Redesigning a nanobody against HslJ

We began with a nanobody lying sideways across the heat shock protein HslJ from Brucellaceae, touching it with both its CDR loops and its framework. The structures and effects described here came from a structural model: they are plausible predictions, unverified by measurement.

Target sequence: MPFNFTKLIQPAALSAGLLLASFGATQAAETGIYGNWVAERIQGQKVSAKVQSTLDIAKDGNITGNAGCNQYMGGMEIKGETIKVQPAGSTRMACPPAQMQQDSKFHAALGTVTSWKISKGKLILTDAKKREVLRLKRV

Starting nanobody: EVQLVESGGGLVQTGGSLRLSCTASGSDSDLSPQGWYRQVPGTQYELVAGIDDDGSTLYEDSVKGRFTISRDNAKNTLYLQMNSLKPEDTGMYYCAGWSPARRRWSWGQGTQVTVSS

Computed backbone of the complex, before any changes:
Amino acid sequence: MPFNFTKLIQPAALSAGLLLASFGATQAAETGIYGNWVAERIQGQKVSAKVQSTLDIAKDGNITGNAGCNQYMGGMEIKGETIKVQPAGSTRMACPPAQMQQDSKFHAALGTVTSWKISKGKLILTDAKKREVLRLKRV
Amino acid sequence: EVQLVESGGGLVQTGGSLRLSCTASGSDSDLSPQGWYRQVPGTQYELVAGIDDDGSTLYEDSVKGRFTISRDNAKNTLYLQMNSLKPEDTGMYYCAGWSPARRRWSWGQGTQVTVSS
Repeated sequence: MPFNFTKLIQPAALSAGLLLASFGATQAAETGIYGNWVAERIQGQKVSAKVQSTLDIAKDGNITGNAGCNQYMGGMEIKGETIKVQPAGSTRMACPPAQMQQDSKFHAALGTVTSWKISKGKLILTDAKKREVLRLKRV
Repeated sequence: EVQLVESGGGLVQTGGSLRLSCTASGSDSDLSPQGWYRQVPGTQYELVAGIDDDGSTLYEDSVKGRFTISRDNAKNTLYLQMNSLKPEDTGMYYCAGWSPARRRWSWGQGTQVTVSS
């Protein structure tokens, strides 16, 4: 079953990058945008409990995940609060309609992202009009 | 600047095999993750197979068991071994990799794979 590729691979993005001598700041690096995330809301709508959309953001800016049905690769150029998303494509297998619909909504939302913030431990990705397009929890 | 050059495409009969190669050269040629993509005319790009720096791989369902992605770090070369080829595998195949230094994906020019009945 080729899903959730990021679930197995990026432990370093969550914890290992905090081995630096910045002892008081170790937790601050883990509170930023980098790490493994799972969507809770897409374009203002709660995701289905049965369909998982994931986003793994590595410190060098590459991103991977499963959008709902298909695995994808891409990139984020992150400068402060600003993001430029660079899609690289996804697999194209067929899934049941709910998974395909969430997959499509996730990609559409991700493609509009221009900024981010952390609010109450959630990653909020916003578009150019400052609307929340993705809300994600840390895994 | 990194350059990606694909080779190994061609015309092959159904059931045949091809091995695609992608050699990276130039400055900042350490790319990870890397992948093979294909485009059939009139369609969007499809991620066929991916590999990251810890050796973890992913595959499109339609190629699992038939295609194998691998990397030779000494040659800075990415491979796609393609077995049991089918006409629906026909397309332009591209290698691509994420450049940490440039914070962008780098792409090759593509190599044509044509599988005849």

Numbering runs sequentially along each chain, not by an antibody scheme. The binder's CDR3 covered the target's D60 loop and nearby strands, while its framework followed the target from A88 to M93. Between them, the binder's P33, L47 and W105 gathered around the target's M73. Each design was built from, and compared with, the best so far, the incumbent.

1. We first saw W98Y, in CDR3. The tryptophan lay over the target's D60, G61, N62 and G75, hydrogen bonding to D60's side chain and backbone. The prediction was that if the binder took on W98Y, its engagement would be severely impaired. No reliable pose emerged. Glycines leave a strand's backbone exposed, and tyrosine probably covered that flat patch less well than the broad indole.

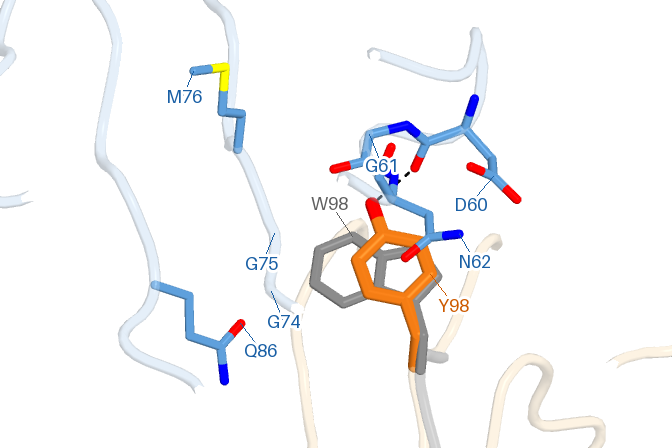
W98Y beside the target's D60, G61, N62 and G75, with the old side chain gray, the new one orange and target residues blue. These views use one predicted model apiece and draw its polar contacts as dashes; the text goes by what most predictions agree on, which may be fewer bonds.

2. Next came W98R with W105F, replacing both CDR3 tryptophans. W98 covered the patch just described; W105 rested on the target's M73, G74 and A88 and hydrogen bonded to G74's backbone. The predicted summary for the pair: a major setback. The model could not place the binder with confidence. Both mutations shrank the aromatic surface, and phenylalanine lacks the indole NH, but their effects could not be separated.

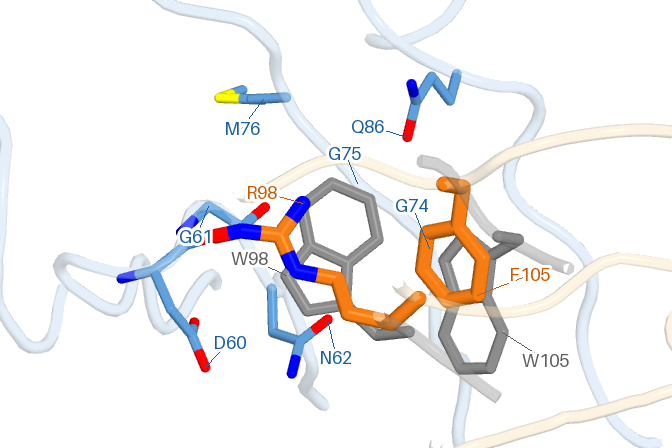
W98R and W105F, with the target's D60, N62, G74 and Q86.

3. This design combined L58F in CDR2 with R103Y in CDR3. The leucine touched the target's F5 and Q71; the arginine hydrogen bonded to the backbone of the target's D60 and, through its own backbone, to Q86. Predicted engagement waned sharply, and the pose became uncertain. Either bulky ring might have fitted poorly.

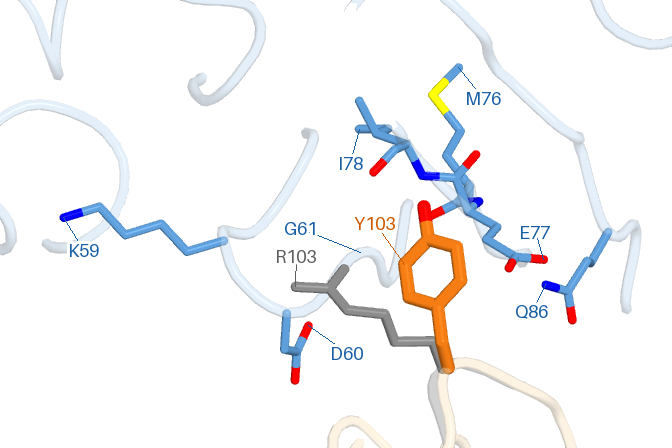
R103Y laid onto the earlier design's pose, near the target's K59, D60 and E77.

4. D52N neutralized a CDR2 aspartate that only grazed the target's F5. The variant showed improved binding in the model and became the incumbent. The asparagine made no lasting contact, the binder's E60 stopped packing on the target's R92, and W98 lost its bond to the side chain of the target's D60. These contacts did not explain the gain.

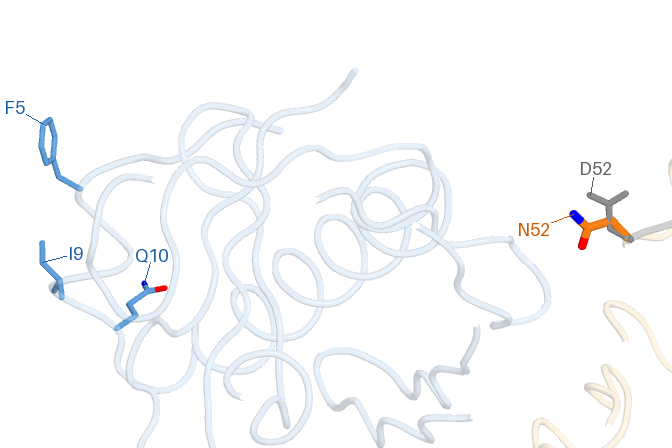
D52N, with the target's F5, I9 and Q10.

5. L58F was then tried alone, at a CDR2 leucine now resting on just the target's Q71. What it produced was much weaker predicted binding, with no dependable pose. The site probably had little room for a rigid ring. This mutation might have been enough to account for design 3, leaving R103Y unjudged.

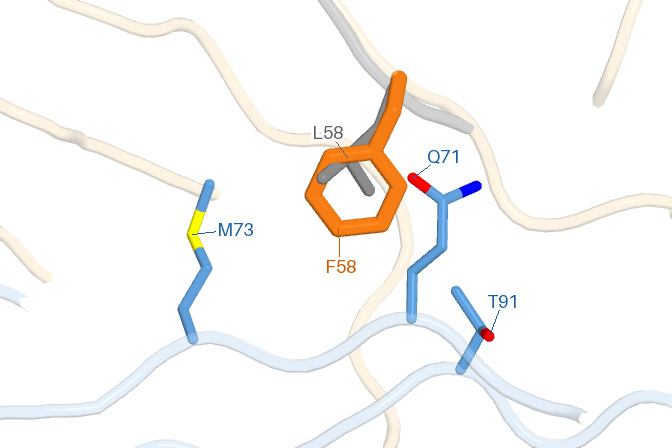
L58F laid onto the earlier design's pose, beside the target's Q71, M73 and T91.

6. L58S came with its CDR2 neighbor Y59F. The leucine leaned on the target's Q71, while the tyrosine brushed T91. If the binder took on both, the model suggested, engagement would be greatly impaired. No convincing pose was found. Serine may have been too small and polar to stand in for leucine, although the lost tyrosine hydroxyl could also have mattered.

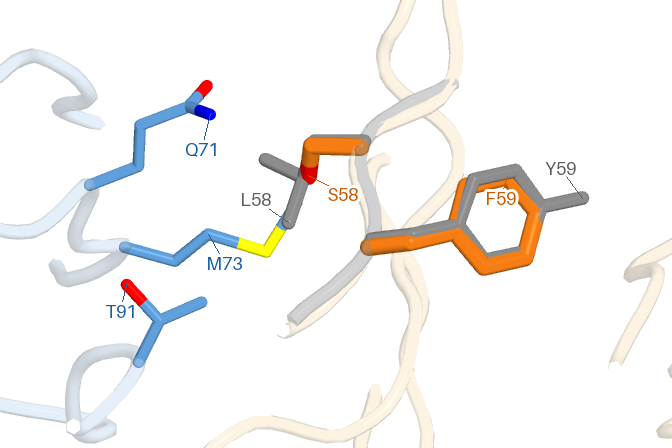
L58S and Y59F laid onto the earlier design's pose, near the target's Q71, M73 and T91.

7. R103K exchanged one positive CDR3 side chain for another. In the incumbent, the arginine packed on the target's D60 and hydrogen bonded to K59's backbone, while its own backbone bonded to Q86. The predicted summary: a large improvement, and a new incumbent. Lysine kept the Q86 bond, bonded to the backbone of the target's D60 and packed on E77. Its slimmer, positive tip plausibly fitted better near those acidic residues. The binder's D53 also gained a hydrogen bond to the target's N62, though it came close to the like-charged D60.

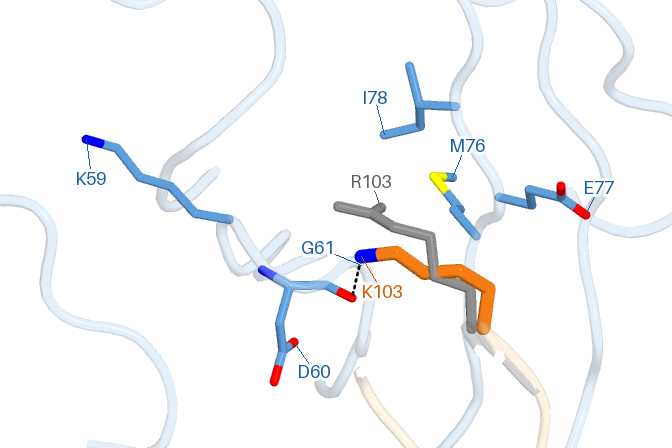
R103K among the target's K59, D60, G61 and E77.

8. K103T shortened that CDR3 residue, which had been touching the target's D60, E77 and Q86. Modelled engagement waned steeply. Threonine kept the E77 and Q86 contacts but lost the bond to D60's backbone, and the binder's D53 no longer bonded to the target's N62. The position apparently needed lysine's reach, and perhaps its charge.

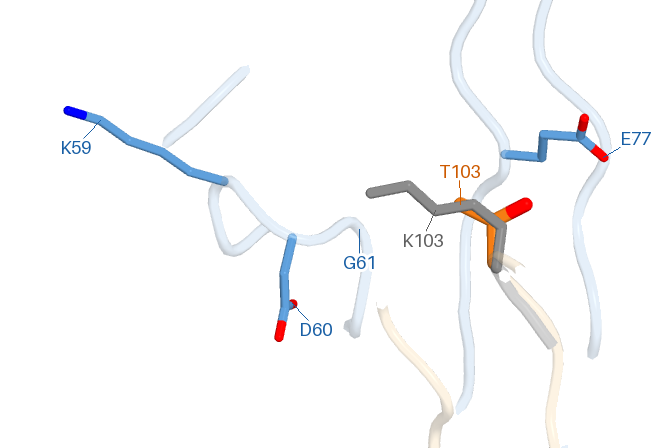
K103T, with the target's K59, D60 and E77.

9. With K103 still in the incumbent, Q34I in CDR1 was paired with W98Q in CDR3. Q34 skimmed the target's M73, and W98 still covered D60, G61, N62 and G75. The variant showed greatly reduced binding in the model, without a trustworthy pose. Glutamine can donate a hydrogen bond but offers no aromatic face, a likely cost here; isoleucine's share was unknown.

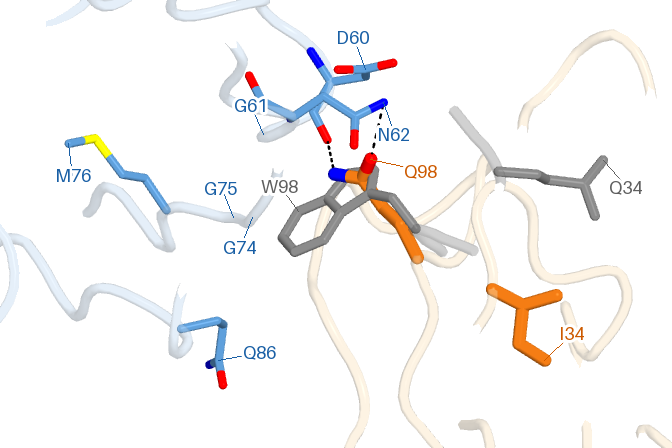
W98Q and Q34I, with the target's D60, G61, N62 and G75.

10. G50I in CDR2 accompanied W98H in CDR3. The glycine hardly met the target's M73, while the tryptophan spanned its usual patch. What the pair produced was far weaker predicted binding, and no settled pose. Histidine's ring may have been too small, or isoleucine may have crowded the target's M73.

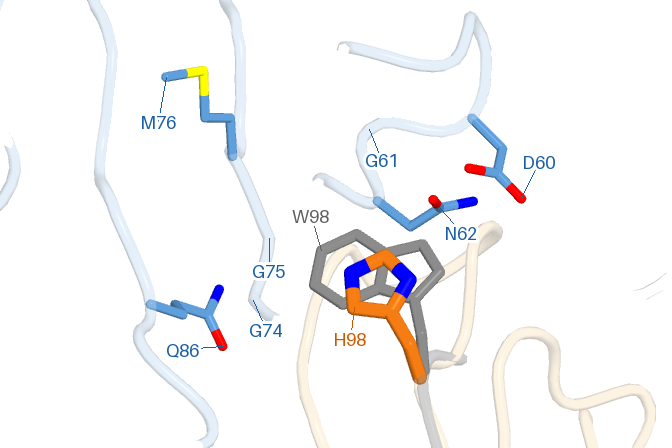
W98H laid onto the earlier design's pose, over the target's D60, G61, N62 and G75.

11. W98G removed the CDR3 side chain that covered the target's D60, G61, N62 and G75. If the binder took on this mutation, its engagement was expected to be badly impaired. Glycine scarcely reached D60, and the pose shifted. The binder's Q34 found the target's N62, while framework Y37 left the target's A88 for the backbone of M73. The tryptophan therefore seemed to position the whole binder.

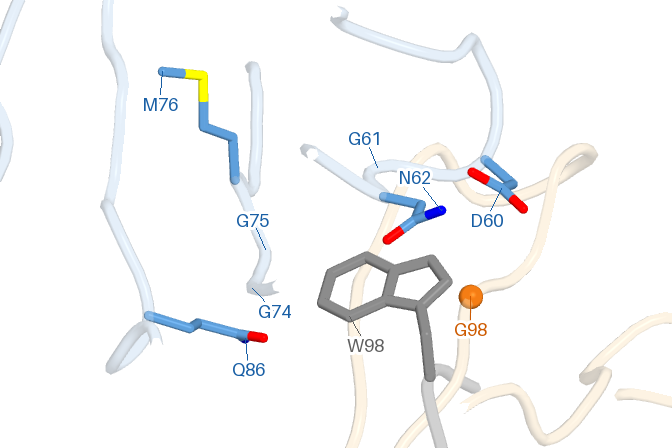
W98G, with the target's D60, G61, N62 and G75.

12. P33L in CDR1 came with D54G in CDR2. The proline touched the target's N62; the aspartate had no stable partner. The predicted summary: an improvement, with both mutations carried into the incumbent. Leucine reached the target's N62, T64 and M73, while the glycine stayed out of contact. The binder's S32 gained hydrogen bonds to the target's D60 and N62, and Y37 packed on M73, although the D53–N62 and W105–G74 bonds were lost. Better packing around the methionine was a plausible reason, but D54G could have contributed through loop flexibility or charge.

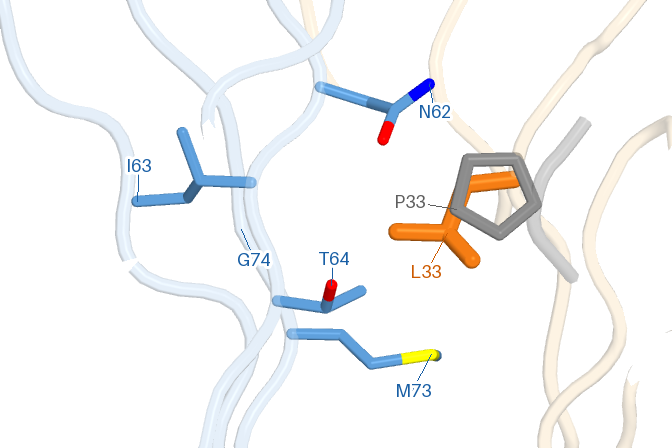
P33L against the target's N62, T64 and M73.

13. Then came L33W in CDR1 with W105R in CDR3. L33 lay on the target's N62, T64 and M73; W105 lay on M73, G74 and A88, its backbone bonding to Q86. Predicted engagement waned markedly. W33 touched the same residues as leucine had. R105 hydrogen bonded to the target's N62 and G74 but gave up the tryptophan's packing, and the binder's Y37 lost its M73 contact and A88 bond. Polar bonds probably failed to replace the nonpolar cover, though the bulk of W33 might also have hurt.

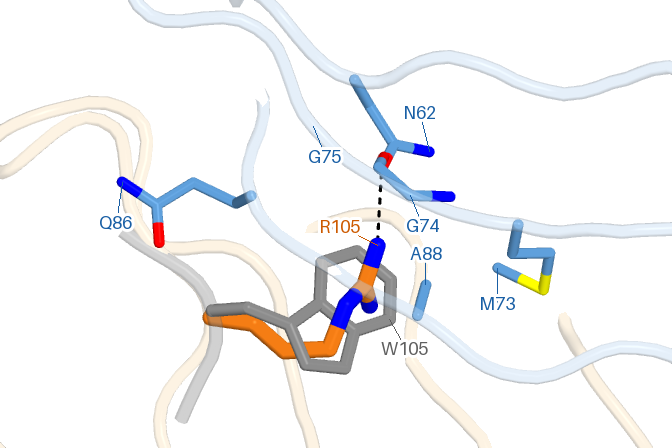
W105R, with the target's N62, M73, G74 and A88.

14. L33E put a charge at the CDR1 position resting on the target's N62, T64 and M73. The variant showed much reduced binding in the model. Glutamate kept the same neighbors, but the binder's Y37 again lost its M73 contact and A88 bond, and L47 left the target's Y72. A carboxylate is costly to shield from water, so it probably sat poorly against methionine.

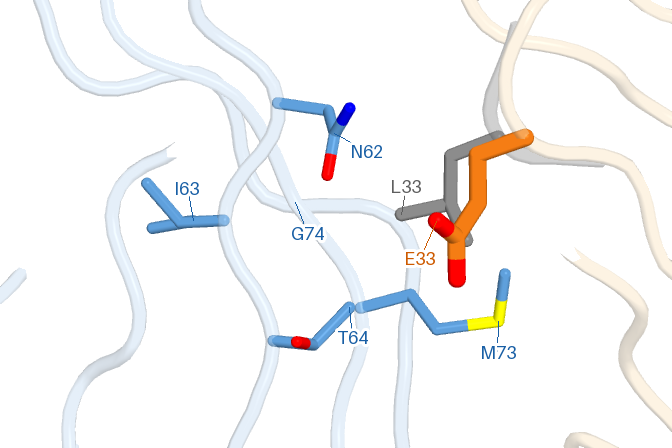
L33E beside the target's N62, T64 and M73.

15. G50A in CDR2 was combined with W98E in CDR3. G50 just grazed the target's M73; W98 bonded to D60's backbone and lay across G61, N62, G75, M76 and Q86. What they produced was much weaker predicted binding, with no credible pose. Glutamate removed the ring and brought negative charge toward the target's D60, both likely costs, though alanine's effect was not isolated.

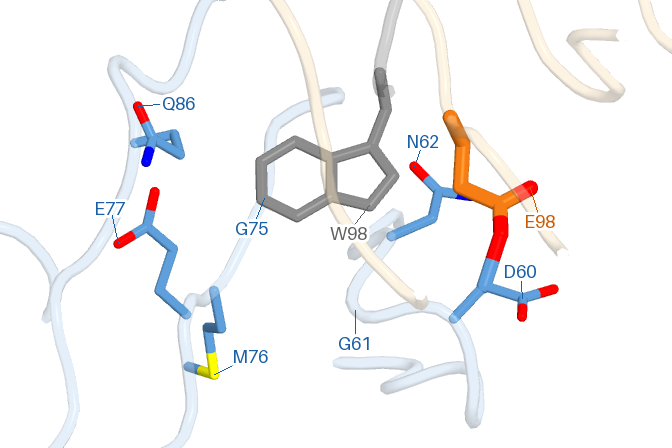
W98E, with the target's D60, G61, N62 and G75.

The best overall was design 12, carrying P33L, D52N, D54G and R103K. Its interface was modelled with confidence, and its predicted binding was far better than the start's.

Final nanobody: EVQLVESGGGLVQTGGSLRLSCTASGSDSDLSLQGWYRQVPGTQYELVAGINDGGSTLYEDSVKGRFTISRDNAKNTLYLQMNSLKPEDTGMYYCAGWSPARKRWSWGQGTQVTVSS

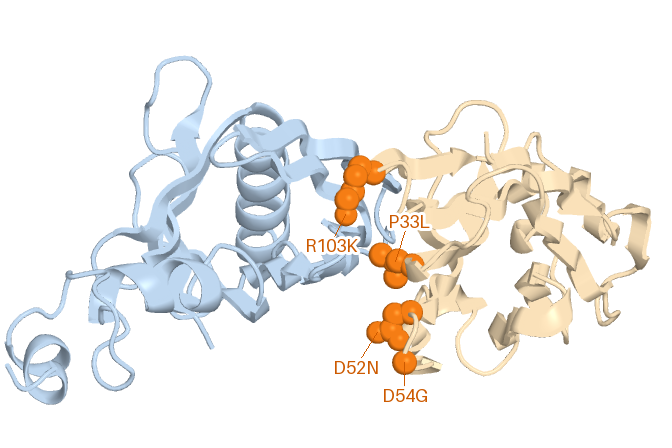
The final complex, with the target pale blue, the binder pale orange and side chains that differ from the start as orange spheres.

So what did this target want? The predictions favored broad aromatic cover on its glycine-rich strands. Every design replacing the binder's W98 fared far worse, as did those replacing W105, although W105 was never changed alone. They favored lysine at binder position 103, reaching the target's D60 and E77, and medium-sized nonpolar side chains at 33 and 58, around the target's M73. The binder's framework residues Y37, L47 and E60 held the target's A88 to R92 stretch, but were never mutated.

The predictions argued against shrinking the binder's residue 98, shortening 103, placing a ring at 58 or putting an acid at 33. Both plain gains removed a CDR2 aspartate that made little or no contact, a hint that this loop benefited from less negative charge.